The target is pyrroloquinoline quinone biosynthesis protein PqqD, from Bacteria candidate phyla.

Target sequence: MQLNILNKKPKRLWEWREYKKGSLIENGIVLNKTATFIWKLCDGKRSVNQIIREVLKKYNTSEERVKGDVLDWIETLLKEKTIELN

Starting antibody Fv, numbered sequentially along each chain: VH: EVQLVESGPALVKPTQTLTLTCSFSGFSLSTSLVAISWIRQPPGKALEWLALILSYGDIEYITYSSSLKTRLTISKDTSKSQVVLTMTNMDPVDTATYYCARLRAPSPYHRFVLDLWGRGTLVTVSS VL: QPVLTQPPSASGTPGQRVTISCSGSSSIMGRNFISWYQQVPGTAPKLLIYGDDERPSGVPDRFSGSKSATSASLAISGLQSEDEADYYCAARDGKDAGGTVFGGGTKLTVL

Folding the sequences together gives this model.
């Protein structure tokens, strides 16, 4: 089912606060700087594929690693009821 | 070895201020993604959450039970591996066992759970 | 009005399966995960279940959790005398990142 996720558009479900080194989501989840970058892109308007492209522009690492890490992150936050996919 | 130990007075008179210390070992509040919470339990009664402090990098977040927030202050001393709770204007109804407990995520980007509790310390409020 | 409601007591005989319920509103239960804590008399609470149905290392698999829209349940199969304890469900208030709401607790007696 991961391939069906790539065209879906994740949307933040919780209020949150940003700090210099990350962010705190109001459900108690703490994000580091990289996860905060991805979290900001979860506006319900960008697909997971588009998010992967934005991460690749910002970080100098392989497409395969970025795709794997973003998909794992998305699935974790879906399981934690922190984002929804449309 | 990972543990938490509460310390403070066993007896407090009404109107006095209670100060409790949670001393912990086996983890660092500043470099570990954990929080410390205080919970109390009056004899024979239910658990009641009091306060939380989260400290990680430049993140510092403190929150209190809404019903008790005007009486509570939580702070940390990272150099001593301690968290301190202060509760003002003590009353006999505040007689309880006070616990400190660790909040920790079971894996990255999961919500925190109270995964480790101290043994608790009984505080009696009596004239 | 408690956010999480538990029956005050439950009982069973050794070998039996018992369940302990924890009720809450659909909005609270839909946005939160339920954890369960075991408190043996005279001791501190211990994490038993988190994430509605996950067991931490060291908790026997005869303990299990489940959740529906308005209710969570702790099940204990193969009941043993050492299971005699108080059991608390807990959730977070979605407005306080880290705040914990406990149920009123259920005293389990093993007959």
């Amino acid at each position: 089912m991961q391939l069906n996720i790539l065209n879906k558009k994740p949307k933040r479900l919780w209020e949150w606060r940003e700090y210099k080194k990350g962010s705190l989501i109001e459900n108690g989840i703490v994000l580091n700087k990289t996860a905060t970058f991805i979290w900001k892109l979860c506006d319900g308007k960008r697909s997971v594929n588009q998010i992967i492209r934005e991460v690749l522009k910002k970080y100098n690492t392989s497409e395969e690693r970025v795709k794997g890490d973003v998909l794992d992150w998305i699935e974790t936050l879906l399981k934690e009821k922190t984002i929804e996919l449309n | 070895e990972v543990q938490l130990v509460e310390s403070g007075p066993a007896l407090v008179k009404p109107t006095q201020t209670l100060t409790l210390t949670c001393s912990f070992s086996g983890f660092s509040l500043s470099t570990s993604l954990v929080a410390i919470s205080w919970i109390r339990q009056p004899p024979g009664k239910a658990l009641e959450w009091l306060a939380l402090i989260l400290s990680y990098g430049d993140i510092e977040y403190i929150t209190y039970s809404s019903s008790l927030k005007t009486r509570l202050t939580i702070s940390k001393d990272t150099s001593k591996s301690q968290v301190v709770l202060t509760m003002t204007n003590m009353d006999p109804v505040d007689t309880a066992t006070y616990y400190c407990a660790r909040l920790r995520a079971p894996s990255p980007y999961h919500r925190f759970v109270l995964d480790l509790w101290g043994r608790g310390t009984l505080v009696t409020v009596s004239s | 009005q408690p956010v999480l409601t538990q029956p005050p007591s439950a009982s069973g005989t050794p070998g039996q399966r018992v369940t302990i319920s924890c009720s809450g509103s659909s909005s609270i239960m839909g946005r939160n995960f339920i954890s369960w804590y075991q408190q043996v008399p005279g001791t501190a609470p211990k994490l038993l279940i988190y994430g509605d149905d996950e067991r931490p290392s060291g908790v026997p698999d005869r303990f299990s959790g489940s959740k529906s829209a308005t209710s969570a349940s702790l099940a204990i199969s193969g009941l043993q005398s050492e299971d005699e304890a108080d059991y608390y469900c807990a959730a977070r208030d979605g407005k306080d990142a880290g705040g914990t709401v406990f149920g009123g607790g259920t005293k389990l007696t093993v007959l």

Every structure and outcome here comes from computation, and none has been measured in an experiment.

VH Y61, in CDR-H2, packs against target strand residues R17 and L24. What does Y61R do?

Prediction: The design is expected to be a weaker binder than the start, and it has no reliable pose. Arginine probably suits this spot poorly because it removes a flat ring and puts positive charge beside target R17.

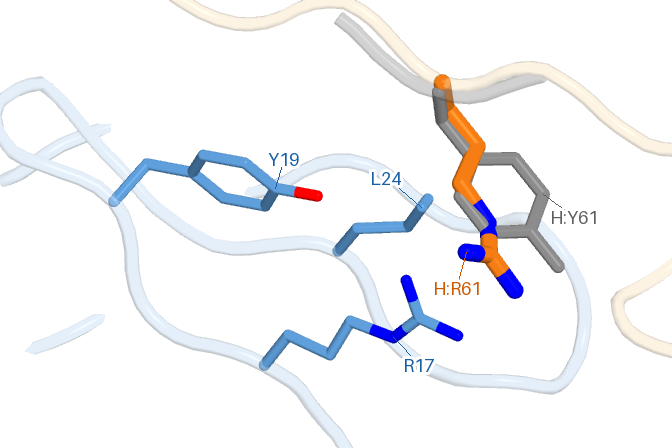
VH Y61R is overlaid on the earlier pose near target R17, Y19 and L24, with the old side chain gray, the new one orange and target residues blue. These views use one predicted model apiece and draw its polar contacts as dashes; only those that persist from model to model count as bonds in the text.

In CDR-H3, VH R111 touches target N27 and I29 and holds target E80 through a salt bridge and hydrogen bonds. How does R111P fare?

Prediction: The substitution is computed to be unfavorable, leaving the pose uncertain. Proline has neither a charge nor a backbone NH, so it likely gives up the hold on E80.

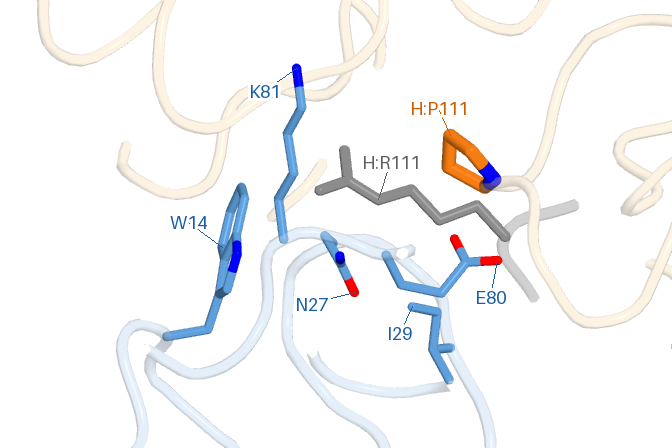
VH R111P is shown with target N27, I29 and E80.

VH H110 rests against the same helical residue, target E80. What follows from H110I?

Prediction: A weaker binder is expected, with no dependable placement on the target. A branched hydrocarbon may be a poorer neighbor for a carboxylate than a polar ring is.

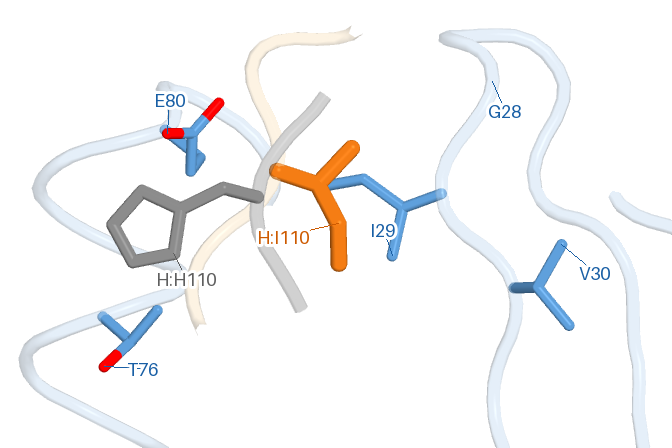
VH H110I is shown with target I29, T76 and E80.

VH Y109, also in CDR-H3, packs on target L31, A35 and W73 and hydrogen bonds to target N32. What about Y109I?

Prediction: This is computed to be unfavorable, and no clear pose emerges. Isoleucine stays hydrophobic but presumably lacks the ring's reach. The start remains the running best.

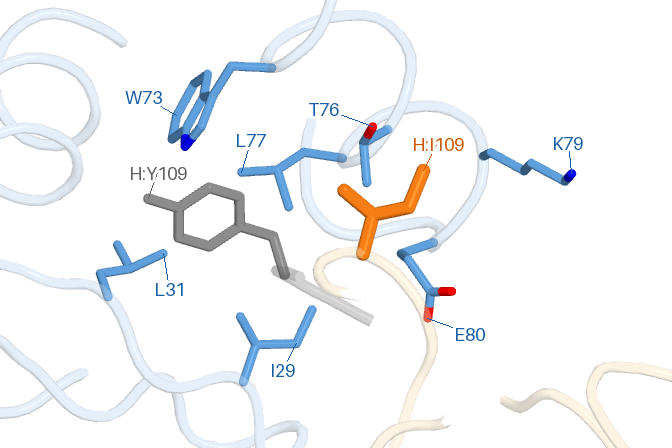
VH Y109I is shown with target L31 and W73.

VH Y61 lies on target R17 and L24, while VL G98, in CDR-L3, has no consistent contact. What happens when VH Y61F and VL G98R come together?

Prediction: The design is expected to be a much stronger binder and becomes the running best. VH F61 packs on target E15, W16, R17, L24 and E26, while VL R98 touches E15 and forms a salt bridge with E26. VH L33 and I59 also reach target L24, though VH Y109 loses target L31, N32 and A35. Closer packing and the new charge pair may both help, but this design cannot separate them.

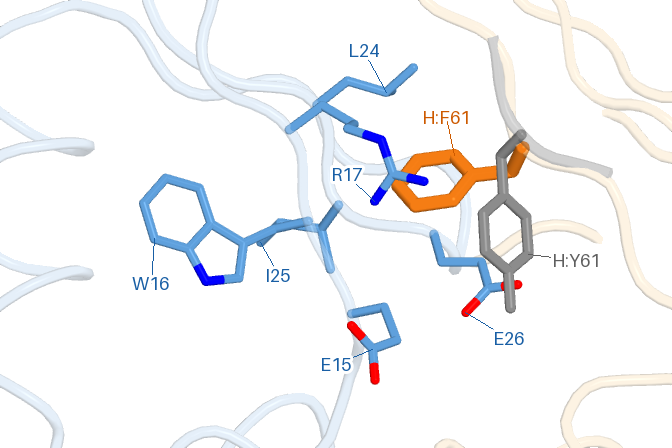
VH Y61F is shown with target E15, W16, R17, L24 and E26.

VH L33, in CDR-H1, now sits against target L24 and V30. What is the effect of L33F?

Prediction: It is computed to be strongly unfavorable, with no trustworthy pose. The space against these strand residues probably fits leucine but not a larger, rigid ring.

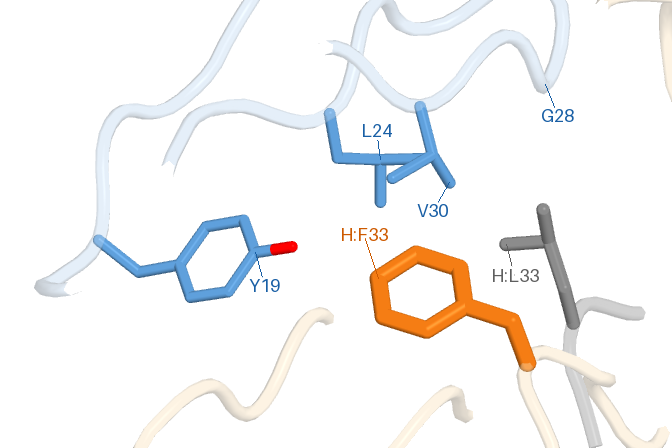
VH L33F is shown with target L24, G28 and V30.

VH F61 covers target E15, W16, R17, L24 and E26, and VH H110 touches target E80. How does F61A combined with H110Y compare?

Prediction: This design is expected to be a weaker binder than the running best. The pose shifts, and VH A61 only grazes target R17 and L24. VH Y110 packs on target I29 and E80, with a backbone hydrogen bond to E80. Lost packing at VH 61 is a plausible cause, though neither substitution is isolated.

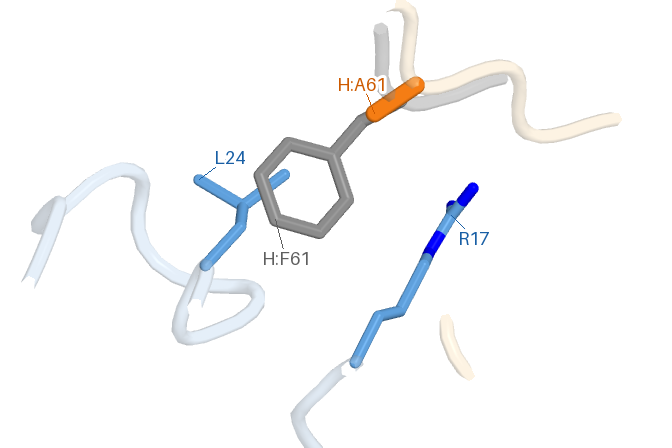
VH F61A is shown with target R17 and L24.

Suppose VH F61, with that same broad patch from target E15 to E26, returns to tyrosine while VL R98 stays. What does F61Y do?

Prediction: The reversal is computed to be strongly unfavorable. VH Y61 touches only target R17 and E26. It hydrogen bonds to E26, but VH T63 loses its own bond there. Phenylalanine therefore matters in this background, probably because a ring without a hydroxyl settles more fully against the strands.

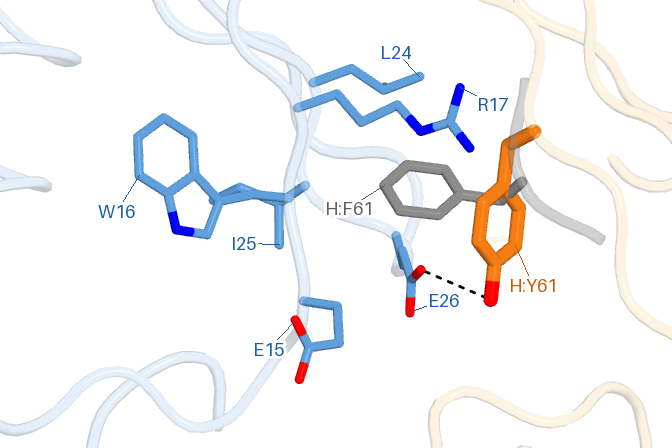
VH F61Y is shown with target W16, R17, L24 and E26.

In CDR-L1, the backbone of VL N32 hydrogen bonds to target K81, and VL F33 packs on target E80 and K81. What comes of N32S with F33V?

Prediction: The pair is expected to give a weaker binder. In a shifted pose, VL S32 hardly reaches K81, VL V33 touches only E80, and VH L33 and L54 leave target L24. Valine may be too short to cover K81, but the two substitutions are not separated here.

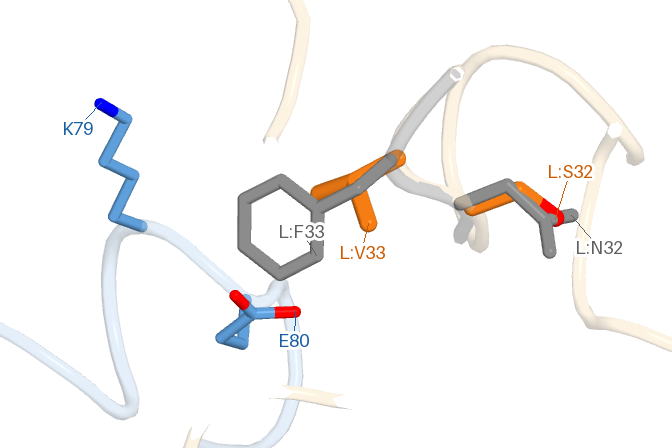
VL N32S and F33V are shown with target K79 and E80.

Back at VH F61, which lies across target R17, L24 and their neighbors, how does F61T fare?

Prediction: A much weaker binder is expected, and its pose is unresolved. Small, polar threonine likely cannot replace the ring's broad nonpolar face.

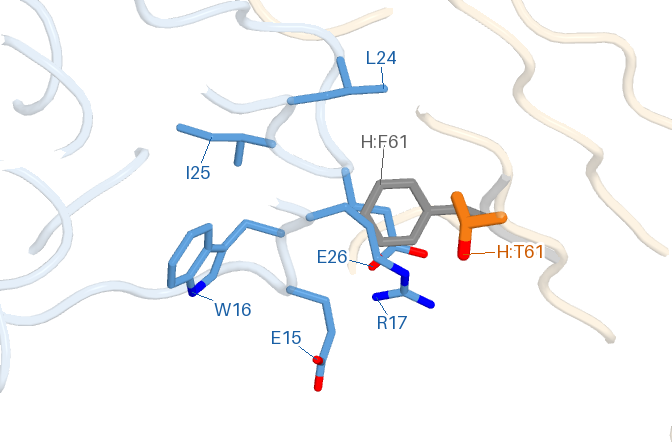
VH F61T is shown with target W16, R17, L24 and E26.

VL N32 meets target K81 through its backbone. What does N32S do alone?

Prediction: It is computed to be favorable and is carried into the running best. VL S32 keeps the bond to K81. Elsewhere, VH R111 gains a salt bridge with target E80 but leaves target W14 and N27, and VH Y109 leaves target W73. The smaller side chain may let the loop settle differently. This result also points to VL F33V as the liability in the earlier pair.

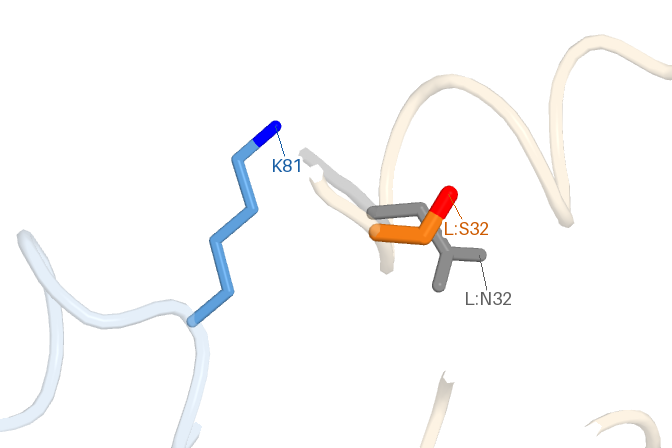
VL N32S is shown with target K81.

VL K95, in CDR-L3, only brushes target loop residue L13. What is the effect of K95S?

Prediction: The design is expected to be a stronger binder and takes over as the running best. VL S95 makes no lasting contact, but VH Y109 regains target W73, and VH R111 regains target N27 and a backbone hydrogen bond to target E80. The benefit seems indirect, and the local contacts do not explain it.

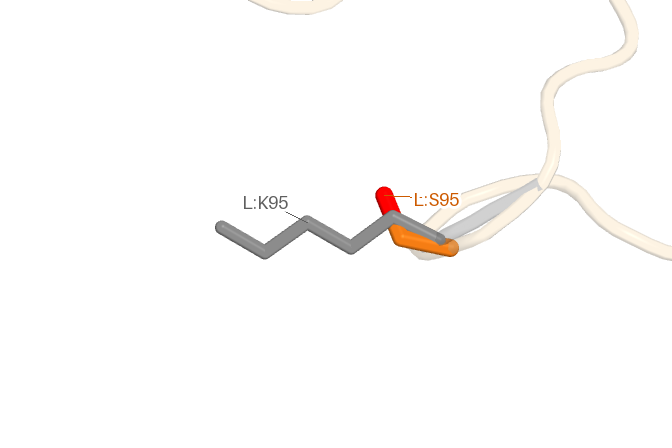
VL K95S is shown with no target residue close enough to draw.

VH R111 now packs on target N27 and holds target E80 by a salt bridge and a backbone hydrogen bond. What happens with R111K?

Prediction: Although it keeps the charge, the substitution is computed to be unfavorable. VH K111 scarcely touches E80, VH Y109 loses target W73, and VH F112 loses its bond to N27. Arginine's reach and flat guanidinium group appear to matter as well as its charge.

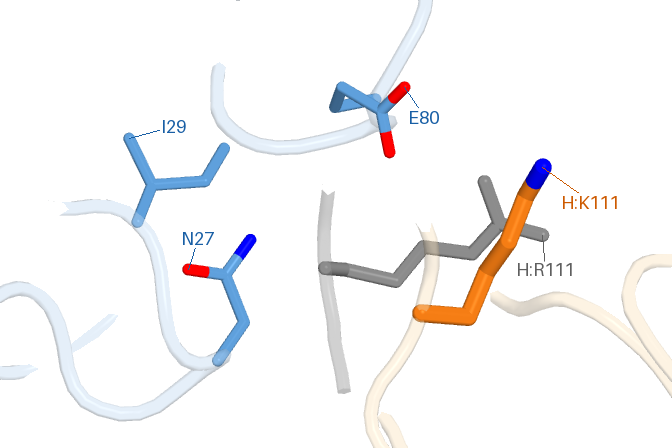
VH R111K is shown with target N27, I29 and E80.

VH F112, in CDR-H3, packs on target N27 and G28 and shares a backbone-to-backbone hydrogen bond with N27. How does F112Y compare?

Prediction: It is expected to make a weaker binder. VH Y112 still touches G28 and hydrogen bonds to its backbone, but loses N27. VH R111 also loses N27 and its backbone bond to target E80. Accommodating the hydroxyl may pull the loop out of position.

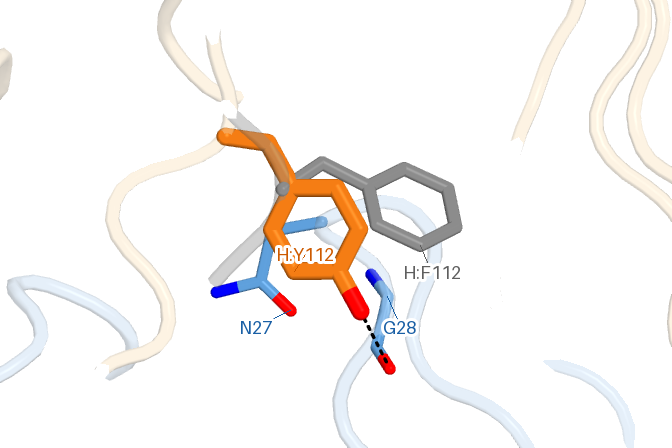
VH F112Y is shown with target N27 and G28.

VH R111 spans target N27 and E80, pairing its charge with the latter. What about R111N?

Prediction: This is computed to be unfavorable. VH N111 keeps N27 and hydrogen bonds to both the side chain and backbone of E80, but the salt bridge is gone. VL S32 also loses its bond to target K81, and VL R98 its salt bridge with target E26. A short, neutral amide apparently cannot stand in for arginine.

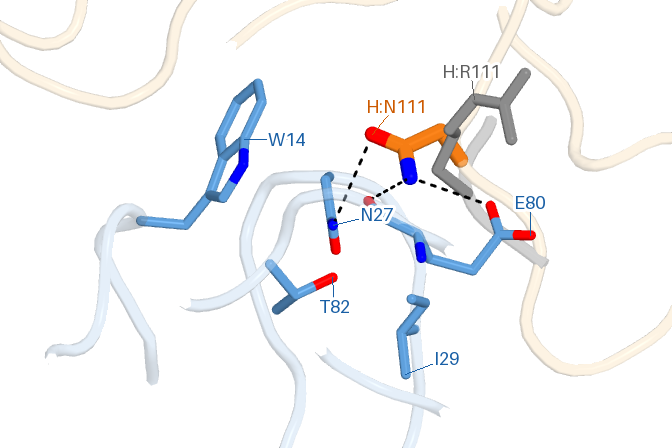
VH R111N is shown with target N27, I29 and E80.

VH E60, in CDR-H2, makes only glancing contact with target R17. What follows from E60L?

Prediction: The design is expected to be a much weaker binder. VH L60 is just as marginal, while VH R111 loses target N27 and VL R92 loses a hydrogen bond to the backbone of target E26. Glutamate may attract R17 from a distance or support the loop's shape, but the contacts do not account for so large an effect.

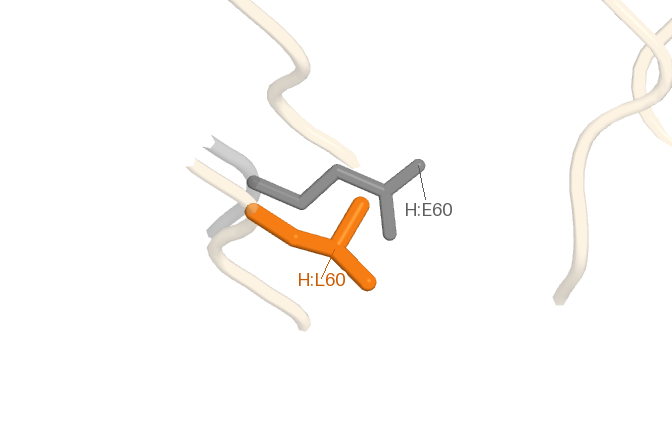
VH E60L is shown with no target residue near enough to draw.

VH R111 engages target N27 and E80, and VL G30, in CDR-L1, bonds to target K81 through its backbone. How do VH R111K and VL G30R fare together?

Prediction: The combination is computed to be unfavorable. VL R30 keeps the K81 bond and adds a salt bridge with target E84, but VH K111 again nearly loses E80. The new charge pair does not seem to make up for that, and its value alone is unknown.

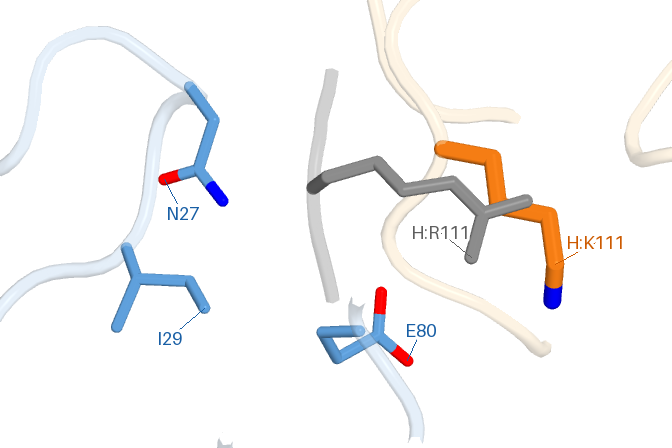
VH R111K is shown with target N27, I29 and E80.

VH R111 holds target E80 and touches target N27, while VH F112 lies on N27 and target G28. What does R111K with F112Y do?

Prediction: A far weaker binder is expected, with no reliable pose. Each substitution alone loosens CDR-H3 at N27 and E80, so together they probably leave it without an anchor.

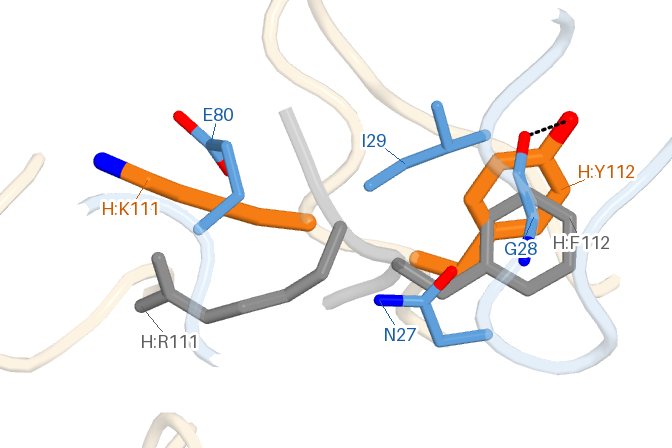
VH R111K and F112Y are shown with target N27, G28, I29 and E80.

The best design overall carries VH Y61F with VL N32S, K95S and G98R. It has a confidently modelled interface and is expected to be a much stronger binder than the start.

Final sequences: VH: EVQLVESGPALVKPTQTLTLTCSFSGFSLSTSLVAISWIRQPPGKALEWLALILSYGDIEFITYSSSLKTRLTISKDTSKSQVVLTMTNMDPVDTATYYCARLRAPSPYHRFVLDLWGRGTLVTVSS VL: QPVLTQPPSASGTPGQRVTISCSGSSSIMGRSFISWYQQVPGTAPKLLIYGDDERPSGVPDRFSGSKSATSASLAISGLQSEDEADYYCAARDGSDARGTVFGGGTKLTVL

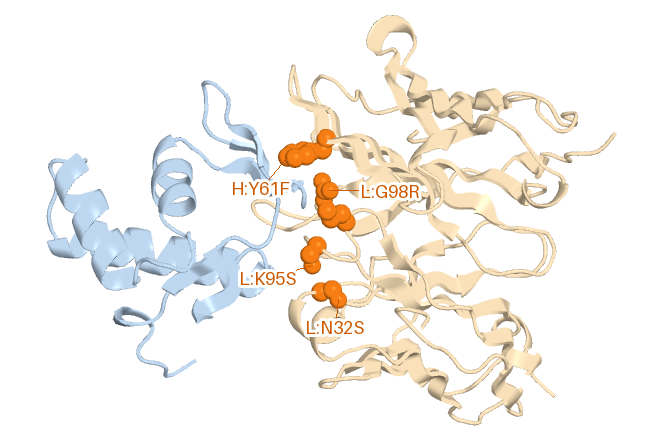
The whole final complex is shown with the target pale blue, the binder pale orange and the side chains that differ from the start as orange spheres.

The predictions favor a binder that covers the strand surface around target R17 and L24 with nonpolar side chains, above all phenylalanine at VH 61, with leucine at VH 33 against target V30. They also favor a CDR-H3 that spans target N27, G28, W73 and E80, using tyrosine at VH 109, histidine at 110, arginine at 111 and phenylalanine at 112. In VL, the preferred design keeps F33 against target E80 and K81 and has small serines at 32 and 95. Its VL R98 pairs with target E26, though that contribution is never isolated.

The predictions argue against adding a hydroxyl at VH 61 or 112, shrinking or charging VH 61, enlarging VH L33, and replacing VH R111, even with lysine. They also favor keeping VH E60, despite its slight contact. A new hydrogen bond or salt bridge is not enough when the surrounding contacts give way.